# Fitting a minibinder to malonyl CoA-acyl carrier protein transacylase

How does a small helical protein cover a surface where oily side chains, charged groups and exposed backbone lie side by side? Burying nonpolar surface is generally favorable, but a polar group stripped of its water needs a new partner. This site on a gammaproteobacterial malonyl CoA-acyl carrier protein transacylase, an enzyme of fatty acid synthesis, poses that problem to a 63-residue minibinder.

Target sequence: MTDLCLFPGQGSQAPGMGKELFDRYPHLIKNASDCLGYDVKDKCLTASASDLARTEVTQPLLYLVSALSYLHHVQETGVVPEYLAGHSLGEYVALFAAGCFDFMSGLEIVAERGRLMSEVSGGSMFAVVGLPPEDIIDQLNQLSFDQLTIANYNDHSQTVIAGYCQDAQKLQDSLCAAGAKHVIPLKVSACFHTHYMKSTAEQLAAFLSRYRLSSPRIKVVANLTGQPYKPGDDVADILVKQVYSPVLWLQSMEYVLPKVDSWSELGPGKVLTGIVTRIQNSLTSSPIA

Starting binder: MTPEEYLEMLLKKKRKLRKQIDETDDEELMGKYHRQYFYTMVKIIVHYDKYDLDIDELMEILK

All structures here are computer predictions, and every outcome is calculated from the modelled interface rather than measured. Each trial edits the working design, meaning the best so far, and is compared with it. Target residues are always labelled as such; all others belong to the binder.

## Helix 2 and the loop beyond it

Q: What happens with Y39F+D52H, which removes a hydroxyl from helix 2 and an acid from the following loop?

A: The variant is expected to be a weaker binder. F39 lies against target V74 and G78 just as tyrosine does, and R35 gains contact with target V80. However, H52 only grazes target H27, against which D52 rests. The loop edit may be responsible, but the two edits are not tested separately.

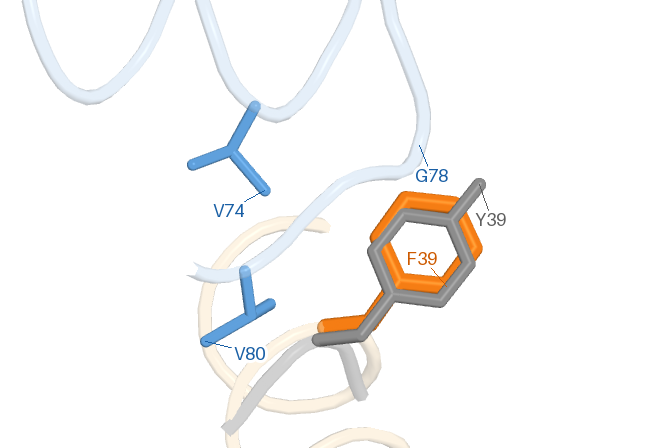
Y39F is shown near target V74, G78 and V80, with the old side chain gray, the new one orange and target residues blue. Throughout, dashed lines are the polar contacts of just the one model drawn; the discussion ignores those that don't recur across predictions.

Q: How does D49Y, an aromatic ring in place of an acid late in helix 2, fare?

A: It is expected to be a weaker binder. D49 nestles against target Y25, H27 and L28, hydrogen bonding to the backbone of the last two, while its own backbone bonds to target H27. With tyrosine, the binder adopts a different pose, and Y49 meets target L28, L71, F96 and F103, bonding to the backbone of the last. These contacts apparently cannot replace the aspartate's.

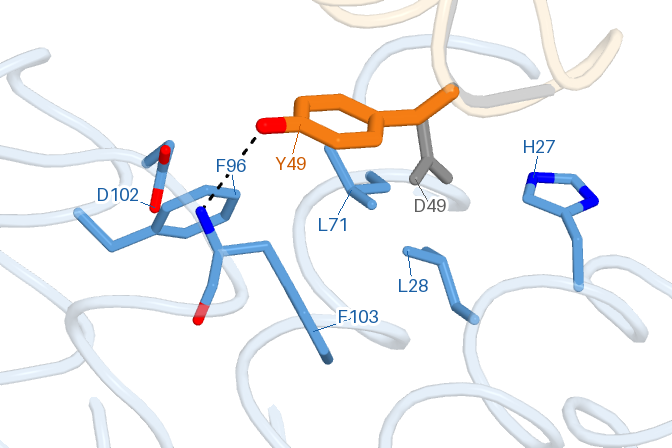
D49Y is shown with target H27, L28, L71, F96 and F103, the old binder laid onto the new pose.

Q: What about a smaller nonpolar side chain, D49I?

A: A much weaker binder is expected, and the model finds no reliable placement for it. Isoleucine's side chain cannot hydrogen bond to the backbone of target H27 and L28, which suggests that those bonds help position the binder.

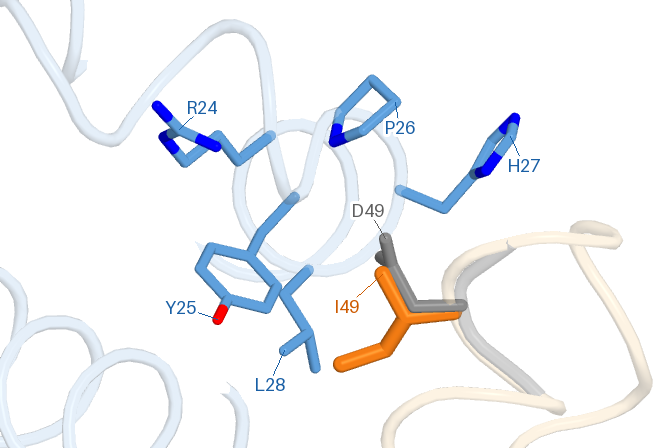
D49I is laid onto the earlier design's pose beside target R24 through L28.

Q: What comes of introducing two phenylalanines, Y48F+M59F?

A: This pair is expected to make a stronger binder, and it becomes the working design. Position 48, in helix 2, has no consistent target contact with either ring. In helix 3, M59 touches target D102, whereas F59 also reaches target M104. Extra nonpolar packing is a plausible reason, though neither edit can take the credit alone.

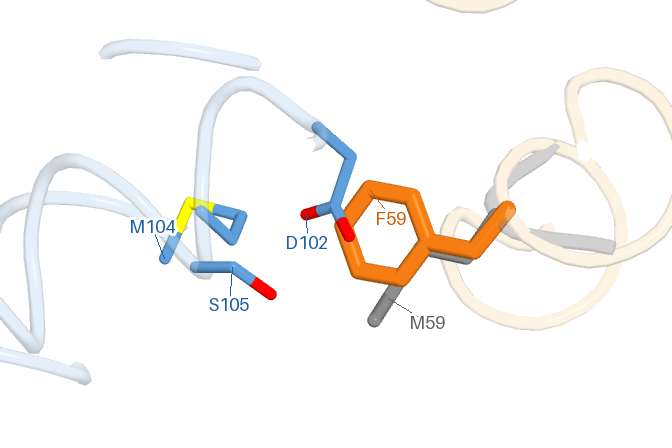
M59F is shown with target D102, M104 and S105.

Q: How does this new working design respond to D49V?

A: It is expected to be a far weaker binder, with no dependable pose. Valine is close to aspartate in size, but it is branched near the backbone and offers no oxygen to the backbone of target H27 and L28. Matching size is evidently insufficient.

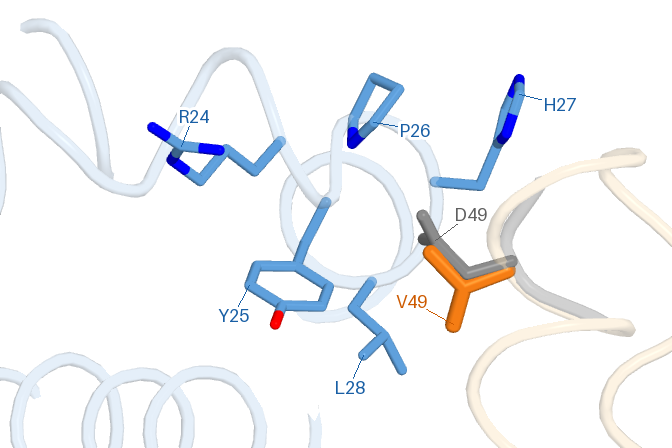
D49V is overlaid on the earlier design's pose near target R24 through L28.

## Helix 2 and its flanking helices

Q: What does H34M, a flexible nonpolar chain earlier in helix 2, do?

A: The result is expected to be a stronger binder, and the edit is carried forward. Histidine and methionine both merely brush target R217. Neighboring R35 gains contact with target V80, but it also does so in the unsuccessful first trial, so the contacts do not readily explain the gain.

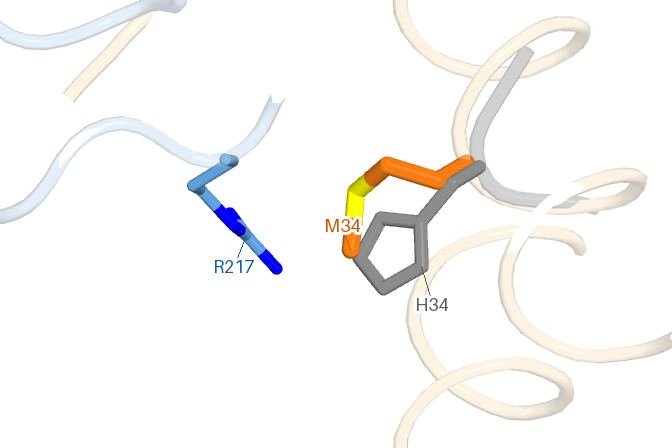
H34M is shown beside target R217.

Q: What follows from R18K+I55S, in helices 1 and 3?

A: Predicted binding is about the same, so the working design stays. K18 no longer crowds the like charge of target R217 as R18 does. Meanwhile, I55's packing against target N31 and M104 dwindles to serine's light touch on the former, and F59 loses target M104. A benefit and a cost may cancel, or both may be small.

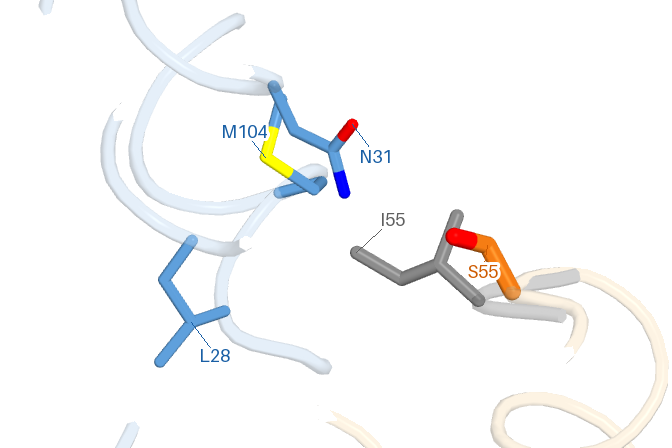
I55S is shown with target L28, N31 and M104.

Q: And with lysine at both positions, R18K+I55K?

A: The variant is expected to be neither stronger nor weaker, and is not kept. Again the close approach to target R217 disappears, residue 55 only skims target N31, and F59 leaves target M104. Alongside R18K, position 55 seems to tolerate both short and long polar side chains.

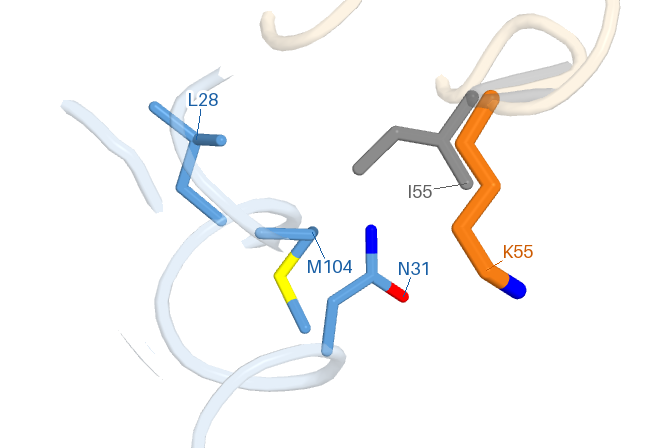
I55K is shown with target L28, N31 and M104.

Q: What is the effect of I45G+K50Q, both in helix 2?

A: The prediction is a much weaker binder, without a trustworthy pose. I45 rests on target L71, while K50 scarcely reaches target H27. Glycine removes that packing and tends to destabilize helices, making it the likelier cause, although K50Q may contribute.

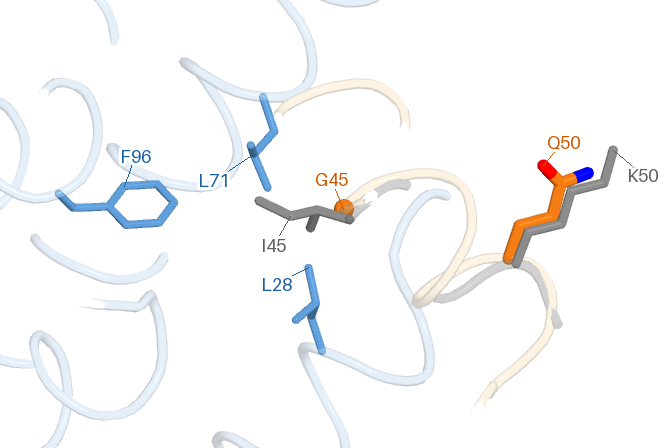
I45G+K50Q is laid onto the earlier design's pose near target L28, L71 and F96.

Q: How does trading a charge for a ring in helix 2, R35Y, turn out?

A: This is expected to be a far weaker binder. R35 lies on target V80 and forms a salt bridge with target E82. Y35 contacts target V79 and V80 and hydrogen bonds to the backbone of target G78 and V80, while F59 gains target F103. The lost charge pair appears to matter more than these additions.

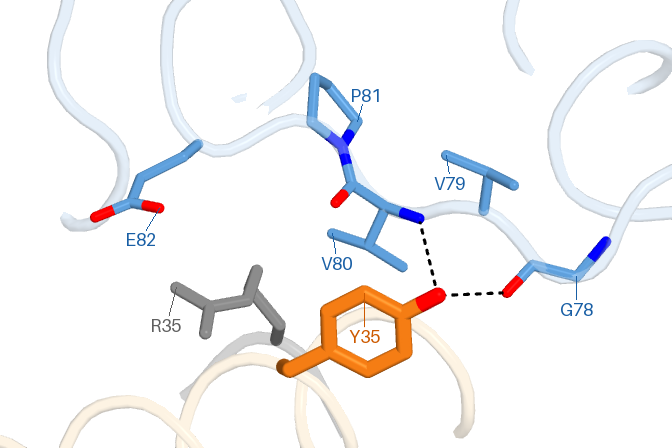
R35Y is shown with target G78 through E82.

Q: Does Y33L, on the same helix, change anything?

A: Expected binding is essentially unchanged, and Y33 stays. Neither side chain makes lasting contact with the target, which probably explains the indifference.

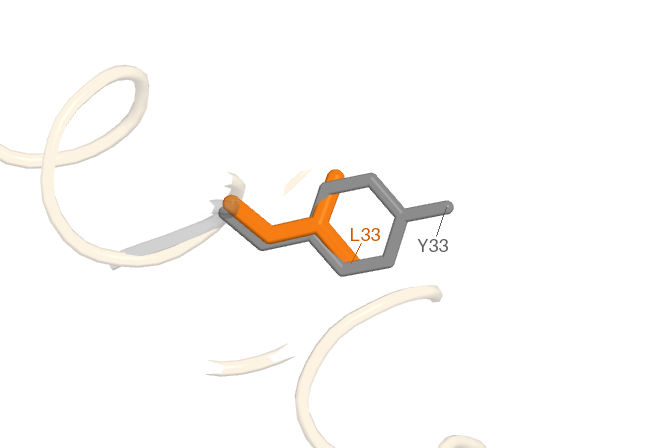
Y33L is shown with no target residue close enough to draw.

Q: What happens when a helix 2 ring is enlarged as part of F38W+K50Q?

A: A much weaker binder is expected. F38 sits among target V80, A98, G99, R217 and I218. In a shifted pose, W38 meets target Y70, L71, V80, F96 and A97, bonding to the backbone of the last, and Q50 lacks lysine's faint contact with target H27.

The shift brings I21 against target R217 and creates salt bridges from D22 to target R217 and from E27 to target K219. But I45 loses target L71, V46 loses target Q75, and D49's backbone loses its bond to target H27. The larger ring may lever the later part of the helix away, though its effect is not isolated.

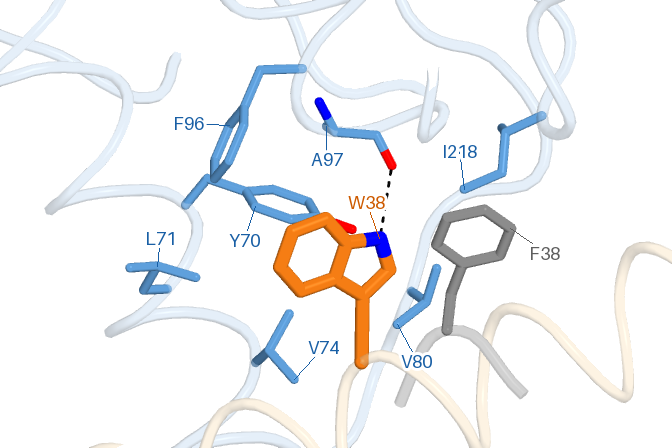
F38W is shown among target Y70, L71, V80, F96 and A97.

Q: What does another ring in helix 3, I55F, bring?

A: It is expected to be a comparable binder, so I55 remains. F55 keeps target N31 and adds target H27 and L28, but positions 55 and 59 both lose target M104. This looks like an even exchange at a tolerant position.

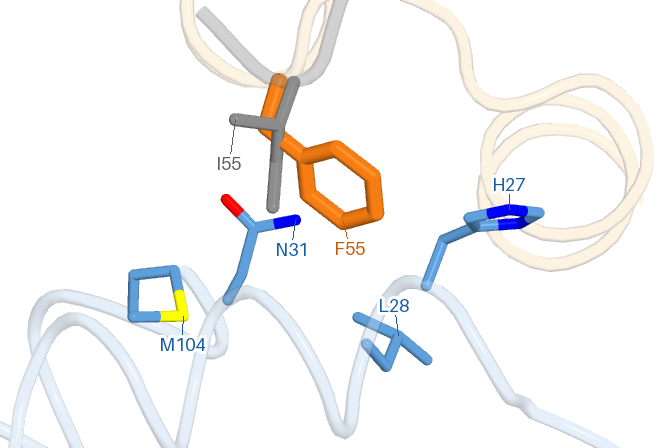
I55F is shown with target H27, L28, N31 and M104.

Q: How does helix 2 take F38M+V46R?

A: The variant is expected to be a far weaker binder, and it cannot be placed with confidence. Methionine removes the ring lying between target V80 and I218, while arginine puts a long, charged chain where valine meets target Q75. Either edit could spoil the fit.

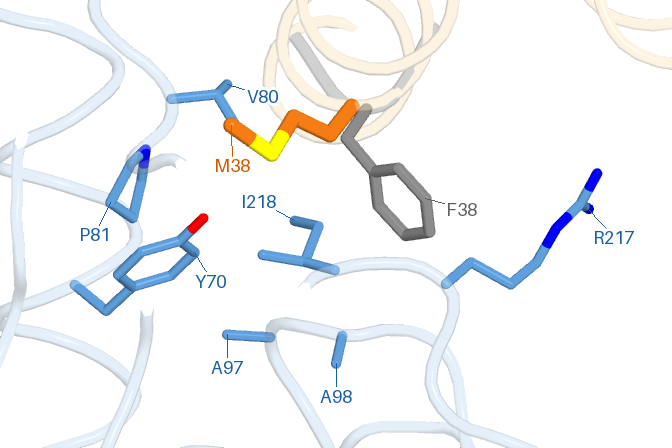
F38M is laid onto the earlier design's pose near target Y70, V80, A98, R217 and I218.

## The two ends of helix 2's contact face

Q: What happens on returning to position 34 with M34Y?

A: This is expected to be a much stronger binder, and it becomes the working design. Where M34 only brushes target R217, Y34 lies against target A98, G99, R217 and I218 and hydrogen bonds to the backbone of target A97 and G99. Tyrosine plausibly suits this spot because its ring covers surface while its hydroxyl satisfies backbone groups.

The pose shifts too. F38 gives up target A98 and G99 and gains target Y70, M30 reaches target R217, R35 reaches target I218, and R18 is no longer close to target R217.

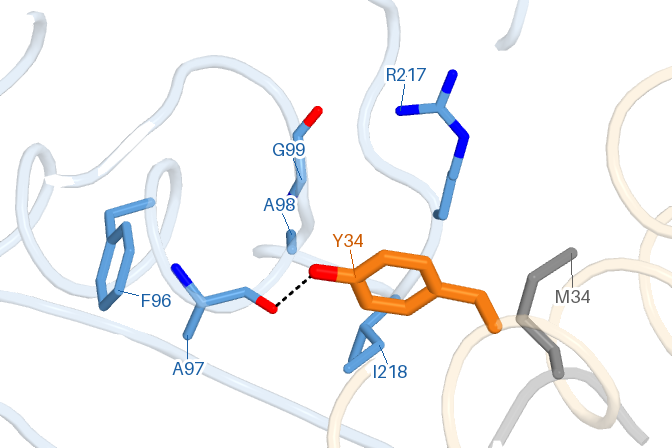
M34Y is shown with target A97, A98, G99, R217 and I218.

Q: What results from D49N+F59L, which turns an acid into an amide and shrinks a helix 3 side chain?

A: The pair is expected to give a weaker binder. D49 touches target Y25, P26 and H27 and bonds to the backbone of the last; N49 keeps only target P26 and bonds to target R24's backbone instead. F59 now spans target H27, L28, N31 and M104, whereas L59 reaches only target N31. Y39 also loses target V74, and R18 returns toward target R217. Both edited positions lose contacts, so either could be responsible.

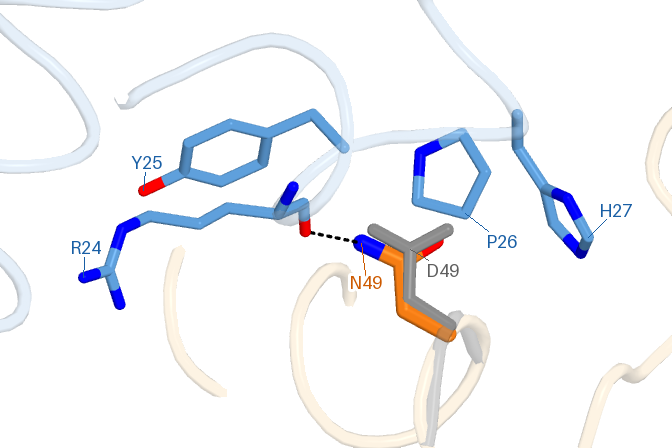
D49N is shown with target R24, Y25, P26 and H27.

Q: With Y34 in place, how does D49F fare?

A: It is expected to be a much weaker binder. F49 touches target Y25 and L28 but lacks the bond to target H27's backbone. The pose shifts, separating Y39 from target V74 and I55 from target K30 and N31. Again, nonpolar contact seems a poor substitute for aspartate's hydrogen bonding.

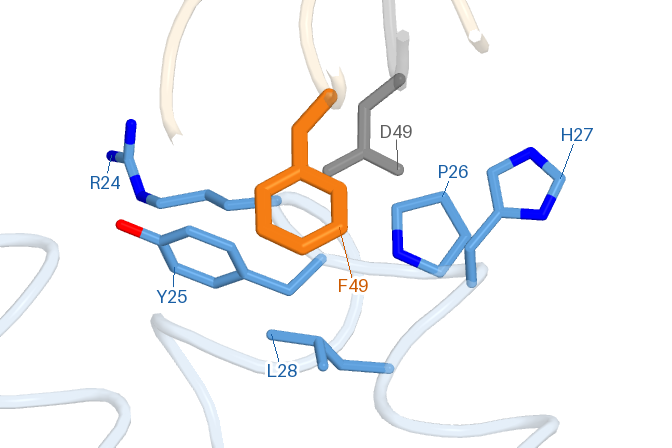
D49F is shown with target R24 through L28.

## The whole interface

The best design overall comes from the M34Y trial. It carries H34Y+Y48F+M59F relative to the start and is expected to be a much stronger binder, with a confidently predicted interface.

Final binder: MTPEEYLEMLLKKKRKLRKQIDETDDEELMGKYYRQYFYTMVKIIVHFDKYDLDIDELFEILK

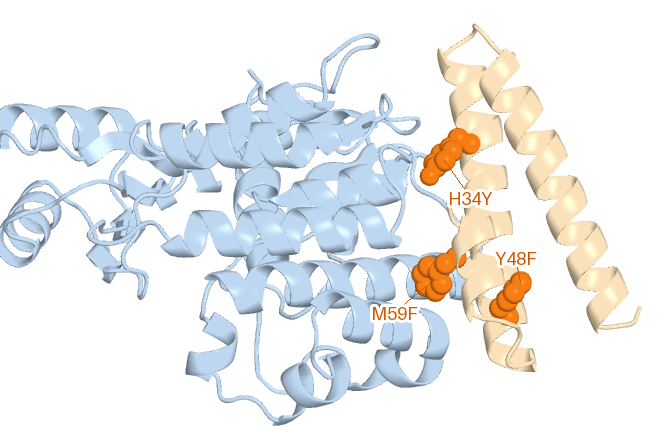
The final complex shows the target in pale blue and the binder in pale orange, with side chains that differ from the start as orange spheres.

The predictions favor an interface carried by helix 2, with specific polar contacts at both ends. At one end, tyrosine at 34 packs while bonding to the backbone of target A97 and G99, and arginine at 35 pairs with target E82. At the other, aspartate at 49 bonds to target H27's backbone.

Between them, F38, Y39, V42, I45 and V46 form a largely nonpolar face, and F59 adds an aromatic side chain from helix 3. Support for these is less direct, since V42 is never edited and the others change only in pairs. Positions 33 and 55 appear tolerant.

The predictions argue against nonpolar or aromatic side chains at 49 and against trading the salt bridge at 35 for a ring. More tentatively, they disfavor replacing the phenylalanine at 38, glycine at 45 and a long charged chain at 46. Above all, they favor new contacts that leave the polar anchors in place.